Nanobody design against a Phytophthora fragariae RNase H-like domain

The site poses a mixed chemical problem: its strands and loops set hydrophobic side chains beside acidic and basic ones, so a binder must cover nonpolar surface while accommodating nearby charges. The target is a reverse transcriptase RNase H-like domain-containing protein from Phytophthora fragariae, and the binder is a 121-residue nanobody. All structures and binding effects here are computed, not measured.

Target sequence: MLPDTSRPFHVVSDASDFAIGCALMQFDAEGRERVVSYQSRQMKPAEKNYPVHDKELLAMRYALIKFRVYLLGEQTFAVYTDHASLRTAMKSPHLSQRMARWLSFFAEYNCVVHYKPGKN

Starting nanobody: QVQLVESGGGLVQAGGSLRLSCAASGFSNYLATIAWYRQAPGKEREWVAAINLIIGITRYADSVKGRFTISRDNAKNTVYLQMNSLKPEDTAVYYCNVDLFSLRRGRQDYWGQGTQVTVSA

Computed backbone of the complex, before any changes:
Amino acid sequence: MLPDTSRPFHVVSDASDFAIGCALMQFDAEGRERVVSYQSRQMKPAEKNYPVHDKELLAMRYALIKFRVYLLGEQTFAVYTDHASLRTAMKSPHLSQRMARWLSFFAEYNCVVHYKPGKN
Amino acid sequence: QVQLVESGGGLVQAGGSLRLSCAASGFSNYLATIAWYRQAPGKEREWVAAINLIIGITRYADSVKGRFTISRDNAKNTVYLQMNSLKPEDTAVYYCNVDLFSLRRGRQDYWGQGTQVTVSA
């Protein structure tokens, strides 16, 4: 419930055709995933036309904005996503204008992006 | 169809060691934490140890800290519980549990069938 600032946080983000969502997470004393905060919103009309990987980056950006007070600093935190879109975007020599703007924003945060566990 | 299969239980003398295995499959698109629980006759099930399958962060109950180690082998989708310096009070059925979370589907958990550990004096 209340965040424990002495323990690391991690973030889950996800996008659908109609909405973006995210959760700020910590482990509880038994090592279970505990949701500290959820945030979500509907896609704006222009956002509905984004490619899938841009929608995932949009959800990630939304999470960083909403949870900034817990995430900004030197401590590394993990972000879990379904796609390689953030990792690919940070390595690409050719970026859309949208992605270039967002990468400068992401540079403020000390994060590592992971894929959710699974097959496929 | 989530599947959890425990193995490695048995009879061991006090001070000895056992290694439990939990082979876990059938979940994708979830955050997953694997935990071990145990239940002795006449007692409630108690949490023992846990590991997050992505970050690798581990947690232990106070009663087992320094004696038990939880680890994983990602290549085999298997989580291990190395139990050293075993005591008669560690005698129990040990259960593997997977705690799953996703934004779309929420929280779910699944249990294995259990494996018996018996520690003789």
């Amino acid at each position: 419930m209340l965040p424990d600032t002495s323990r690391p946080f991690h973030v889950v983000s996800d996008a659908s055709d109609f909405a973006i969502g995210c959760a700020l997470m910590q482990f509880d004393a038994e090592g279970r995933e505990r949701v500290v905060s959820y945030q979500s919103r509907q896609m704006k009309p222009a956002e509905k036309n984004y490619p899938v990987h841009d929608k995932e980056l949009l959800a990630m950006r939304y999470a960083l904005i909403k949870f900034r007070v817990y995430l900004l600093g030197e401590q590394t935190f993990a972000v879990y996503t379904d796609h390689a879109s953030l990792r690919t975007a940070m390595k690409s020599p050719h970026l859309s204008q949208r992605m270039a703007r967002w990468l400068s924003f992401f540079a403020e945060y000390n994060c590592v992006v992971h894929y959710k566990p699974g097959k496929n | 169809q989530v599947q959890l299969v425990e193995s490695g239980g048995g009879l061991v003398q006090a001070g000895g060691s056992l290694r439990l295995s939990c082979a876990a499959s059938g979940f994708s698109n979830y955050l997953a934490t694997i935990a071990w629980y145990r239940q002795a006759p006449g007692k409630e099930r108690e949490w023992v140890a846990a590991i997050n399958l992505i970050i690798g962060i581990t947690r232990y109950a106070d009663s087992v800290k320094g004696r038990f180690t939880i680890s994983r082998d990602n290549a085999k989708n298997t989580v291990y519980l190395q139990m050293n310096s075993l005591k008669p009070e560690d005698t129990a059925v040990y259960y593997c549990n997977v705690d799953l979370f996703s934004l779309r589907r929420g929280r779910q958990d699944y249990w294995g069938q259990g494996t018996q550990v018996t520690v003789s004096a």

Numbering runs sequentially along each chain rather than following an antibody scheme. Substitutions are always in the binder, whose variable loops are CDR1, CDR2 and CDR3. Each step is compared with the parent sequence, meaning the best design so far.

1. S28T and I55E change CDR1 Ser28, which grazes target Pro117 and Gly118, and CDR2 Ile55, which rests on target Ala78 and Tyr80. The prediction is that the pair weakens binding, so the parent sequence stays. The variant has no reliable pose, but a carboxylate may be a poor replacement for a hydrocarbon against this largely nonpolar patch.

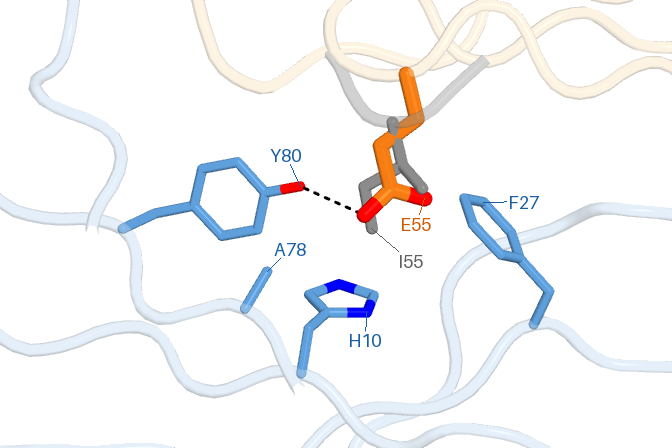
I55E beside target Phe27, Ala78 and Tyr80, with the old side chain gray, the new one orange and target residues blue. Here and below, any dashes link polar atoms that lie close in one sampled model; the text counts only contacts that most of the models share.

2. N52Q and I57V alter two CDR2 residues lying against target Phe27; binder Asn52 also hydrogen-bonds to target Glu33. This set outperforms the parent sequence in the model and is carried forward. Both new residues keep those contacts, while binder Tyr37 gains a hydrogen bond to target Glu30 and binder Leu103 reaches target Ala23. A longer amide and a smaller hydrophobe may together let the interface settle better.

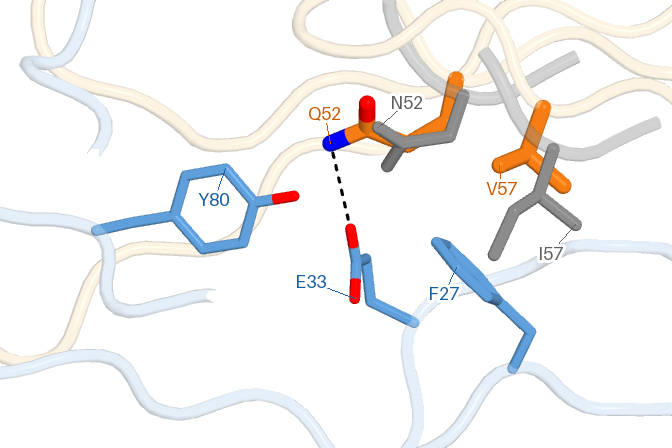
N52Q and I57V with target Phe27, Glu33 and Tyr80.

3. S28K and R104G replace Ser28, at the edge of target Pro117 to Lys119, and CDR3 Arg104, which forms a salt bridge with target Asp14, bonds to the Ala15 backbone and touches Ser16. With both, the modelled binder appears to hold much less tightly, and neither is kept. No dependable pose emerges. Glycine removes the arginine side chain and loosens the loop, while lysine may repel target Lys119.

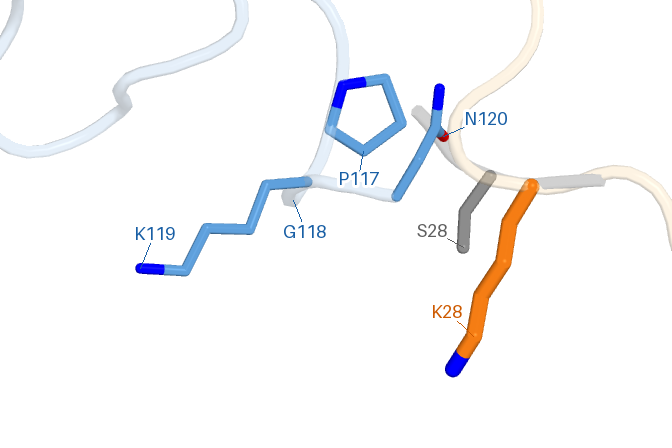
S28K with target Pro117, Gly118, Lys119 and Asn120.

4. F27S and I54Y change binder Phe27, a CDR1 residue without steady target contact, and CDR2 Ile54, nestled among target Tyr80, His114, Lys116 and Pro117. If we introduce them, we expect far looser binding, so the parent sequence stands. The variant cannot be placed with confidence. Tyrosine may crowd that site, or serine may deprive CDR1 of internal support.

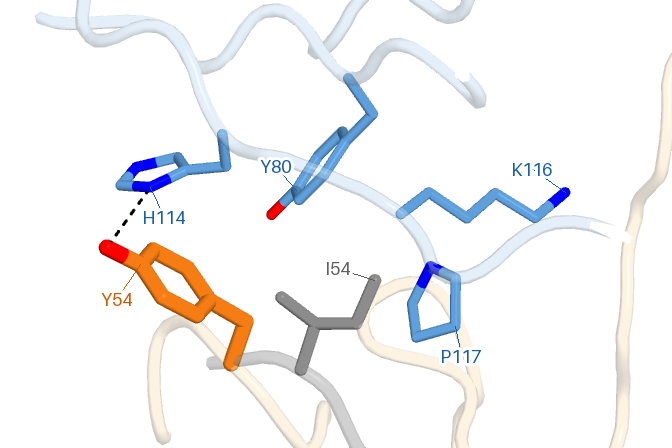
I54Y with target Tyr80, His114, Lys116 and Pro117.

5. S28T and D99W pair the lightly engaged Ser28 with CDR3 Asp99, which lies against target Arg32. The calculation suggests that they strengthen binding, and both join the parent sequence. Thr28 meets target Gly118, Trp99 spans target Arg32 and Arg34, and binder Gln52 now presses against target Glu33. A broad aromatic ring plausibly suits the arginines' long chains and flat cationic ends, though neither substitution is tested alone.

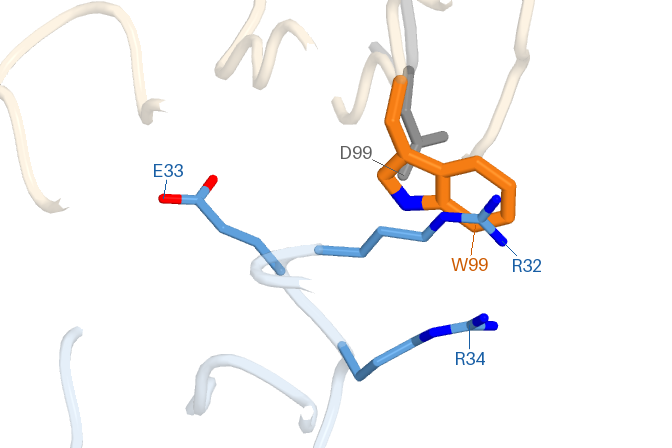
D99W with target Arg32, Glu33 and Arg34.

6. I54T and L103F alter Ile54, beside target Tyr80 and His114, and CDR3 Leu103, seated among target Val12, Ser13, Asp14, Cys22, Ala23 and Tyr38. The set falls far below the parent sequence in predicted binding and is dropped. Without a trustworthy pose, I can only infer that threonine offers too little nonpolar surface, or that phenylalanine suits the leucine's seat less well.

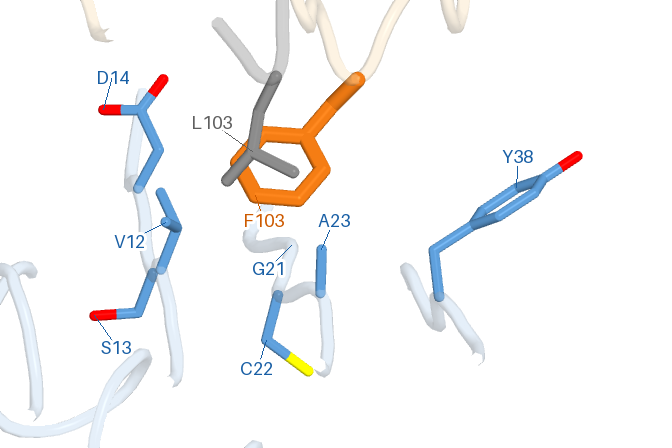
L103F with target Val12, Asp14, Cys22, Ala23 and Tyr38.

7. N29V and F101D replace CDR1 Asn29, whose backbone hydrogen-bonds to that of target Pro117, and CDR3 Phe101, which covers target Met25 and Val35. With these, computed binding appears much weaker, and the parent sequence remains. The variant's placement is uncertain. Burying aspartate against hydrophobic side chains would be costly, and branched valine might also distort the CDR1 backbone.

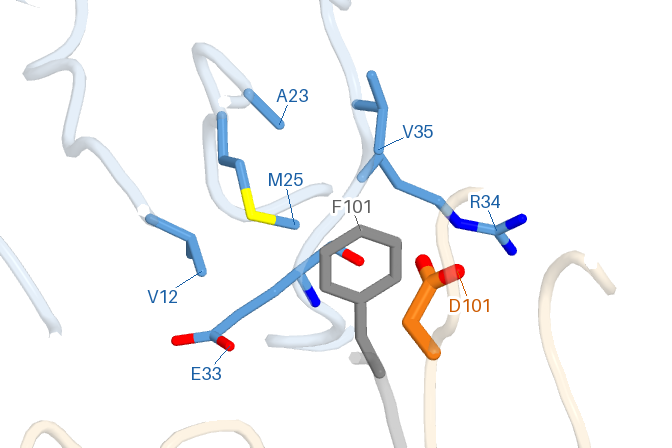
F101D, laid onto the earlier design's pose, with target Val12, Ala23, Met25 and Val35.

8. T33A and Q52L change CDR1 Thr33, hydrogen-bonded to the backbone of target Gly31, and Gln52, which touches target Phe27 and bonds to Glu33. If we make both, the model gives far looser binding, so they are set aside. No convincing pose is found. Neither new side chain can form a hydrogen bond, which probably leaves polar target groups without partners.

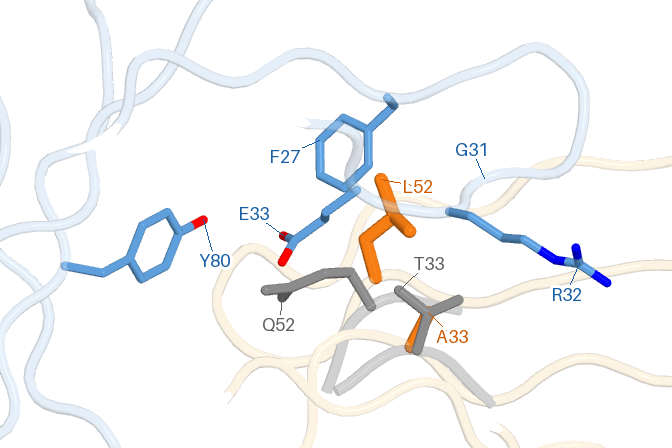
Q52L and T33A, laid onto the earlier design's pose, with target Phe27, Gly31 and Glu33.

9. I55E and W99G replace Ile55, now against target Tyr80 and His114, and Trp99, across target Arg32 and Arg34. The pair is predicted to weaken binding greatly and is discarded. Its contacts are unresolved, but glycine leaves no side chain to cover the arginines. Glu55 also features in the loss at step 1, which casts suspicion on it without isolating it.

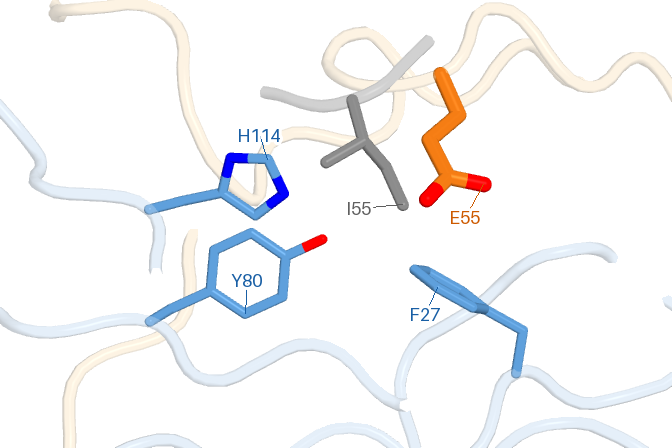
I55E with target Phe27, Tyr80 and His114.

10. N29S and W99Y revisit Asn29, with its backbone bond to target Pro117, and Trp99, on the target arginines. In the calculation this set underperforms the parent sequence by a wide margin and is not retained. There is no reliable pose, and the old contacts do not explain the loss: serine could keep a backbone bond, and tyrosine is still aromatic.

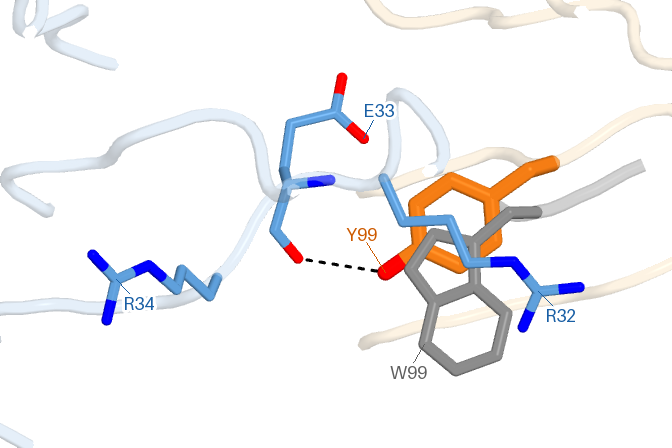
W99Y with target Arg32, Glu33 and Arg34.

11. R107E and Q108E alter CDR3 Arg107, close to the like charge of target Arg34, and Gln108, which has no steady target contact. With them, the binder is predicted to hold much more tightly, and both are carried forward. Glu107 lies against target Arg34, forms a salt bridge with it and bonds to the target Val35 backbone; Glu108 stays free. Turning repulsion into attraction is the likely reason, although the substitutions are not separated. Elsewhere, binder Gln52 gains a hydrogen bond to target Tyr80 and binder Trp99 one to the target Glu33 backbone, while the losses include binder Arg104's salt bridge to target Asp14.

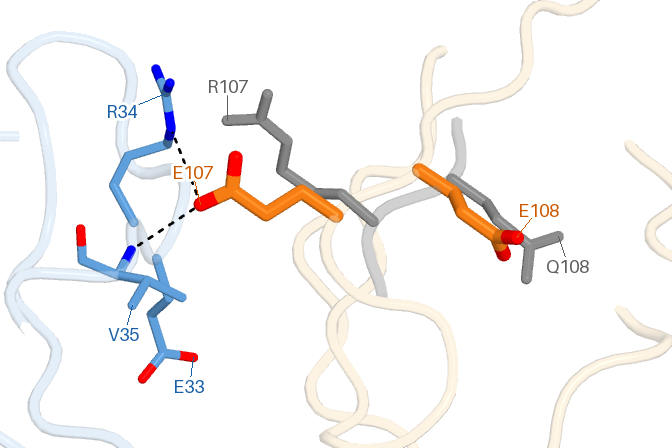
R107E and Q108E with target Glu33, Arg34 and Val35.

12. L31P and L103Y replace CDR1 Leu31, against target Val12, Met25 and Tyr80, and Leu103, in its seat by target Cys22 and Tyr38. If we introduce both, much looser binding is expected, and the parent sequence holds. The complex is too uncertain to read. Proline may bend CDR1, and tyrosine may bring unwelcome bulk and polarity to the leucine's site.

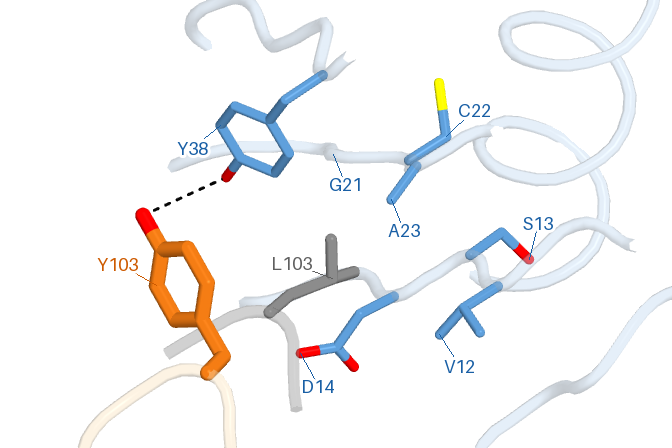
L103Y with target Val12, Asp14, Cys22, Ala23 and Tyr38.

13. W99Y and E108Y change Trp99, which covers the target arginines and bonds to the Glu33 backbone between them, and the unengaged binder Glu108. The prediction is that binding stays about the same, so the parent sequence is kept. Tyr99 still covers both arginines but lacks the backbone bond. Binder Asn97 bonds to target Arg32 and binder Arg104 regains target Asp14, perhaps offsetting contacts lost by binder Phe101 and Glu107. This tolerance points toward N29S as the problem in step 10, though the backgrounds differ.

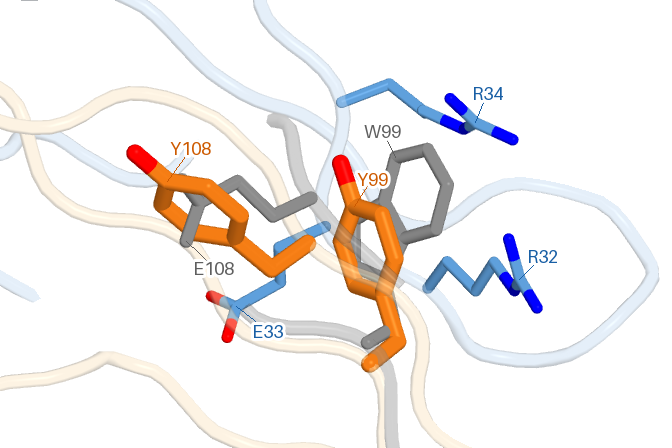
W99Y and E108Y with target Arg32, Glu33 and Arg34.

14. Y30K and L103F alter CDR1 Tyr30, which brushes target Lys116 and Pro117, and Leu103, still seated by target Val12 and Tyr38. The set trails the parent sequence by far in computed binding and is dropped. No pose is credible. Lysine near target Lys116 could be repelled, and L103F is shared with the loss at step 6.

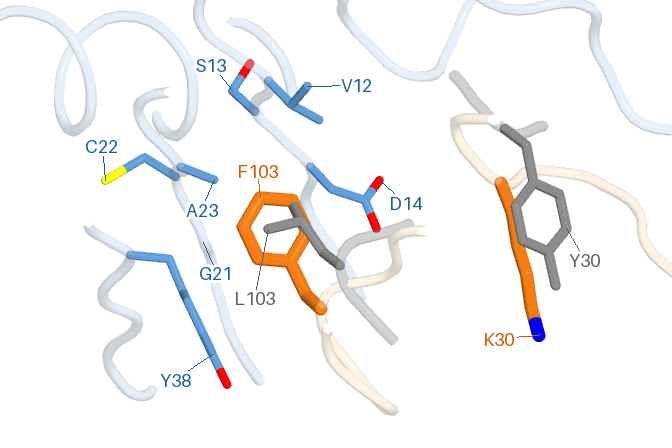
L103F and Y30K, with target Val12, Asp14, Cys22 and Tyr38 drawn.

15. L31K and L103F replace the two binder leucines that share target Val12, the first also touching target Met25 and Tyr80. With this pair, modelled binding appears far weaker, and the parent sequence stays. Lys31 keeps target Tyr80 and forms a salt bridge with target Glu33, but leaves Val12 and Met25. Phe103 keeps the leucine's contacts and adds target Gly21, so the ring can be accommodated. However, binder Asn29 loses its bond to target Pro117, and binder Gln52 loses its hold on target Glu33. The new contacts probably cannot repay these losses.

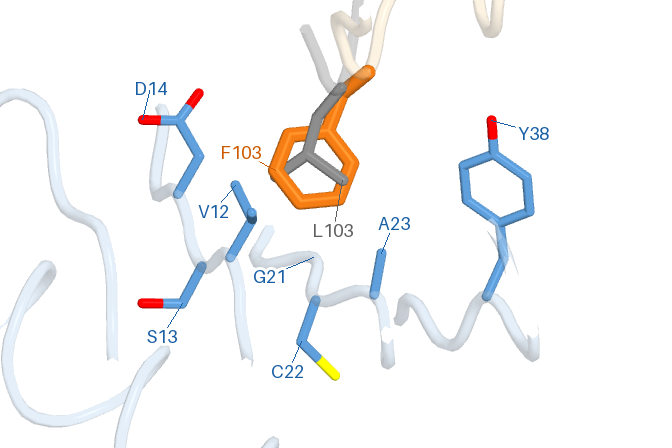
L103F with target Val12, Gly21, Cys22, Ala23 and Tyr38.

The best design overall comes from step 11 and carries S28T, N52Q, I57V, D99W, R107E and Q108E. It is predicted to bind far better than the starting nanobody, with moderate confidence in the modelled interface.

Final nanobody: QVQLVESGGGLVQAGGSLRLSCAASGFTNYLATIAWYRQAPGKEREWVAAIQLIIGVTRYADSVKGRFTISRDNAKNTVYLQMNSLKPEDTAVYYCNVWLFSLRRGEEDYWGQGTQVTVSA

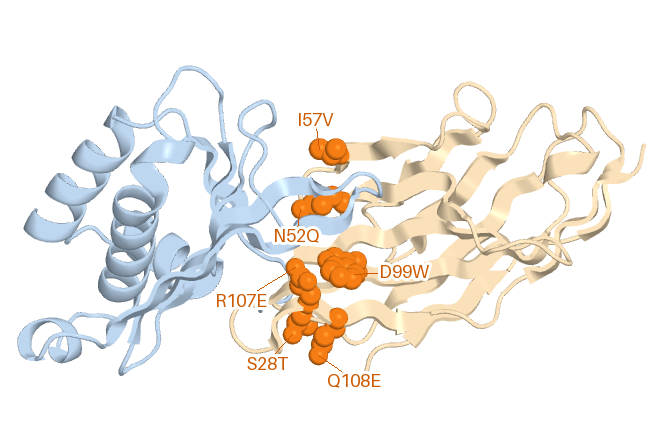
The final complex, with the target pale blue, the binder pale orange and side chains that differ from the start as orange spheres.

The predictions favor a hydrophobic centre: binder Leu31, Phe101 and Leu103 over the target strands around Val12, Met25 and Tyr38, and binder Ile54 and Ile55 against target Tyr80 and His114. At the target's Arg32 and Arg34, they favor an aromatic residue at binder position 99 and an acid at 107. Hydrogen bonds complete the interface, from binder Asn29 to target Lys116 and Pro117, binder Thr33 to target Gly31, binder Gln52 to target Glu33 and Tyr80, and the binder's framework Tyr37 and Trp47 to target Glu30. Binder Thr28 and Val57 suit the edges, and position 108 seems permissive.

The predictions disfavor charge at binder positions 31, 55 and 101, aromatic rings at 103, glycine or proline at contact positions, and replacing Asn29 or Ile54 or stripping polarity from 33 and 52. Because every substitution is made in a pair, each single-position preference remains an inference.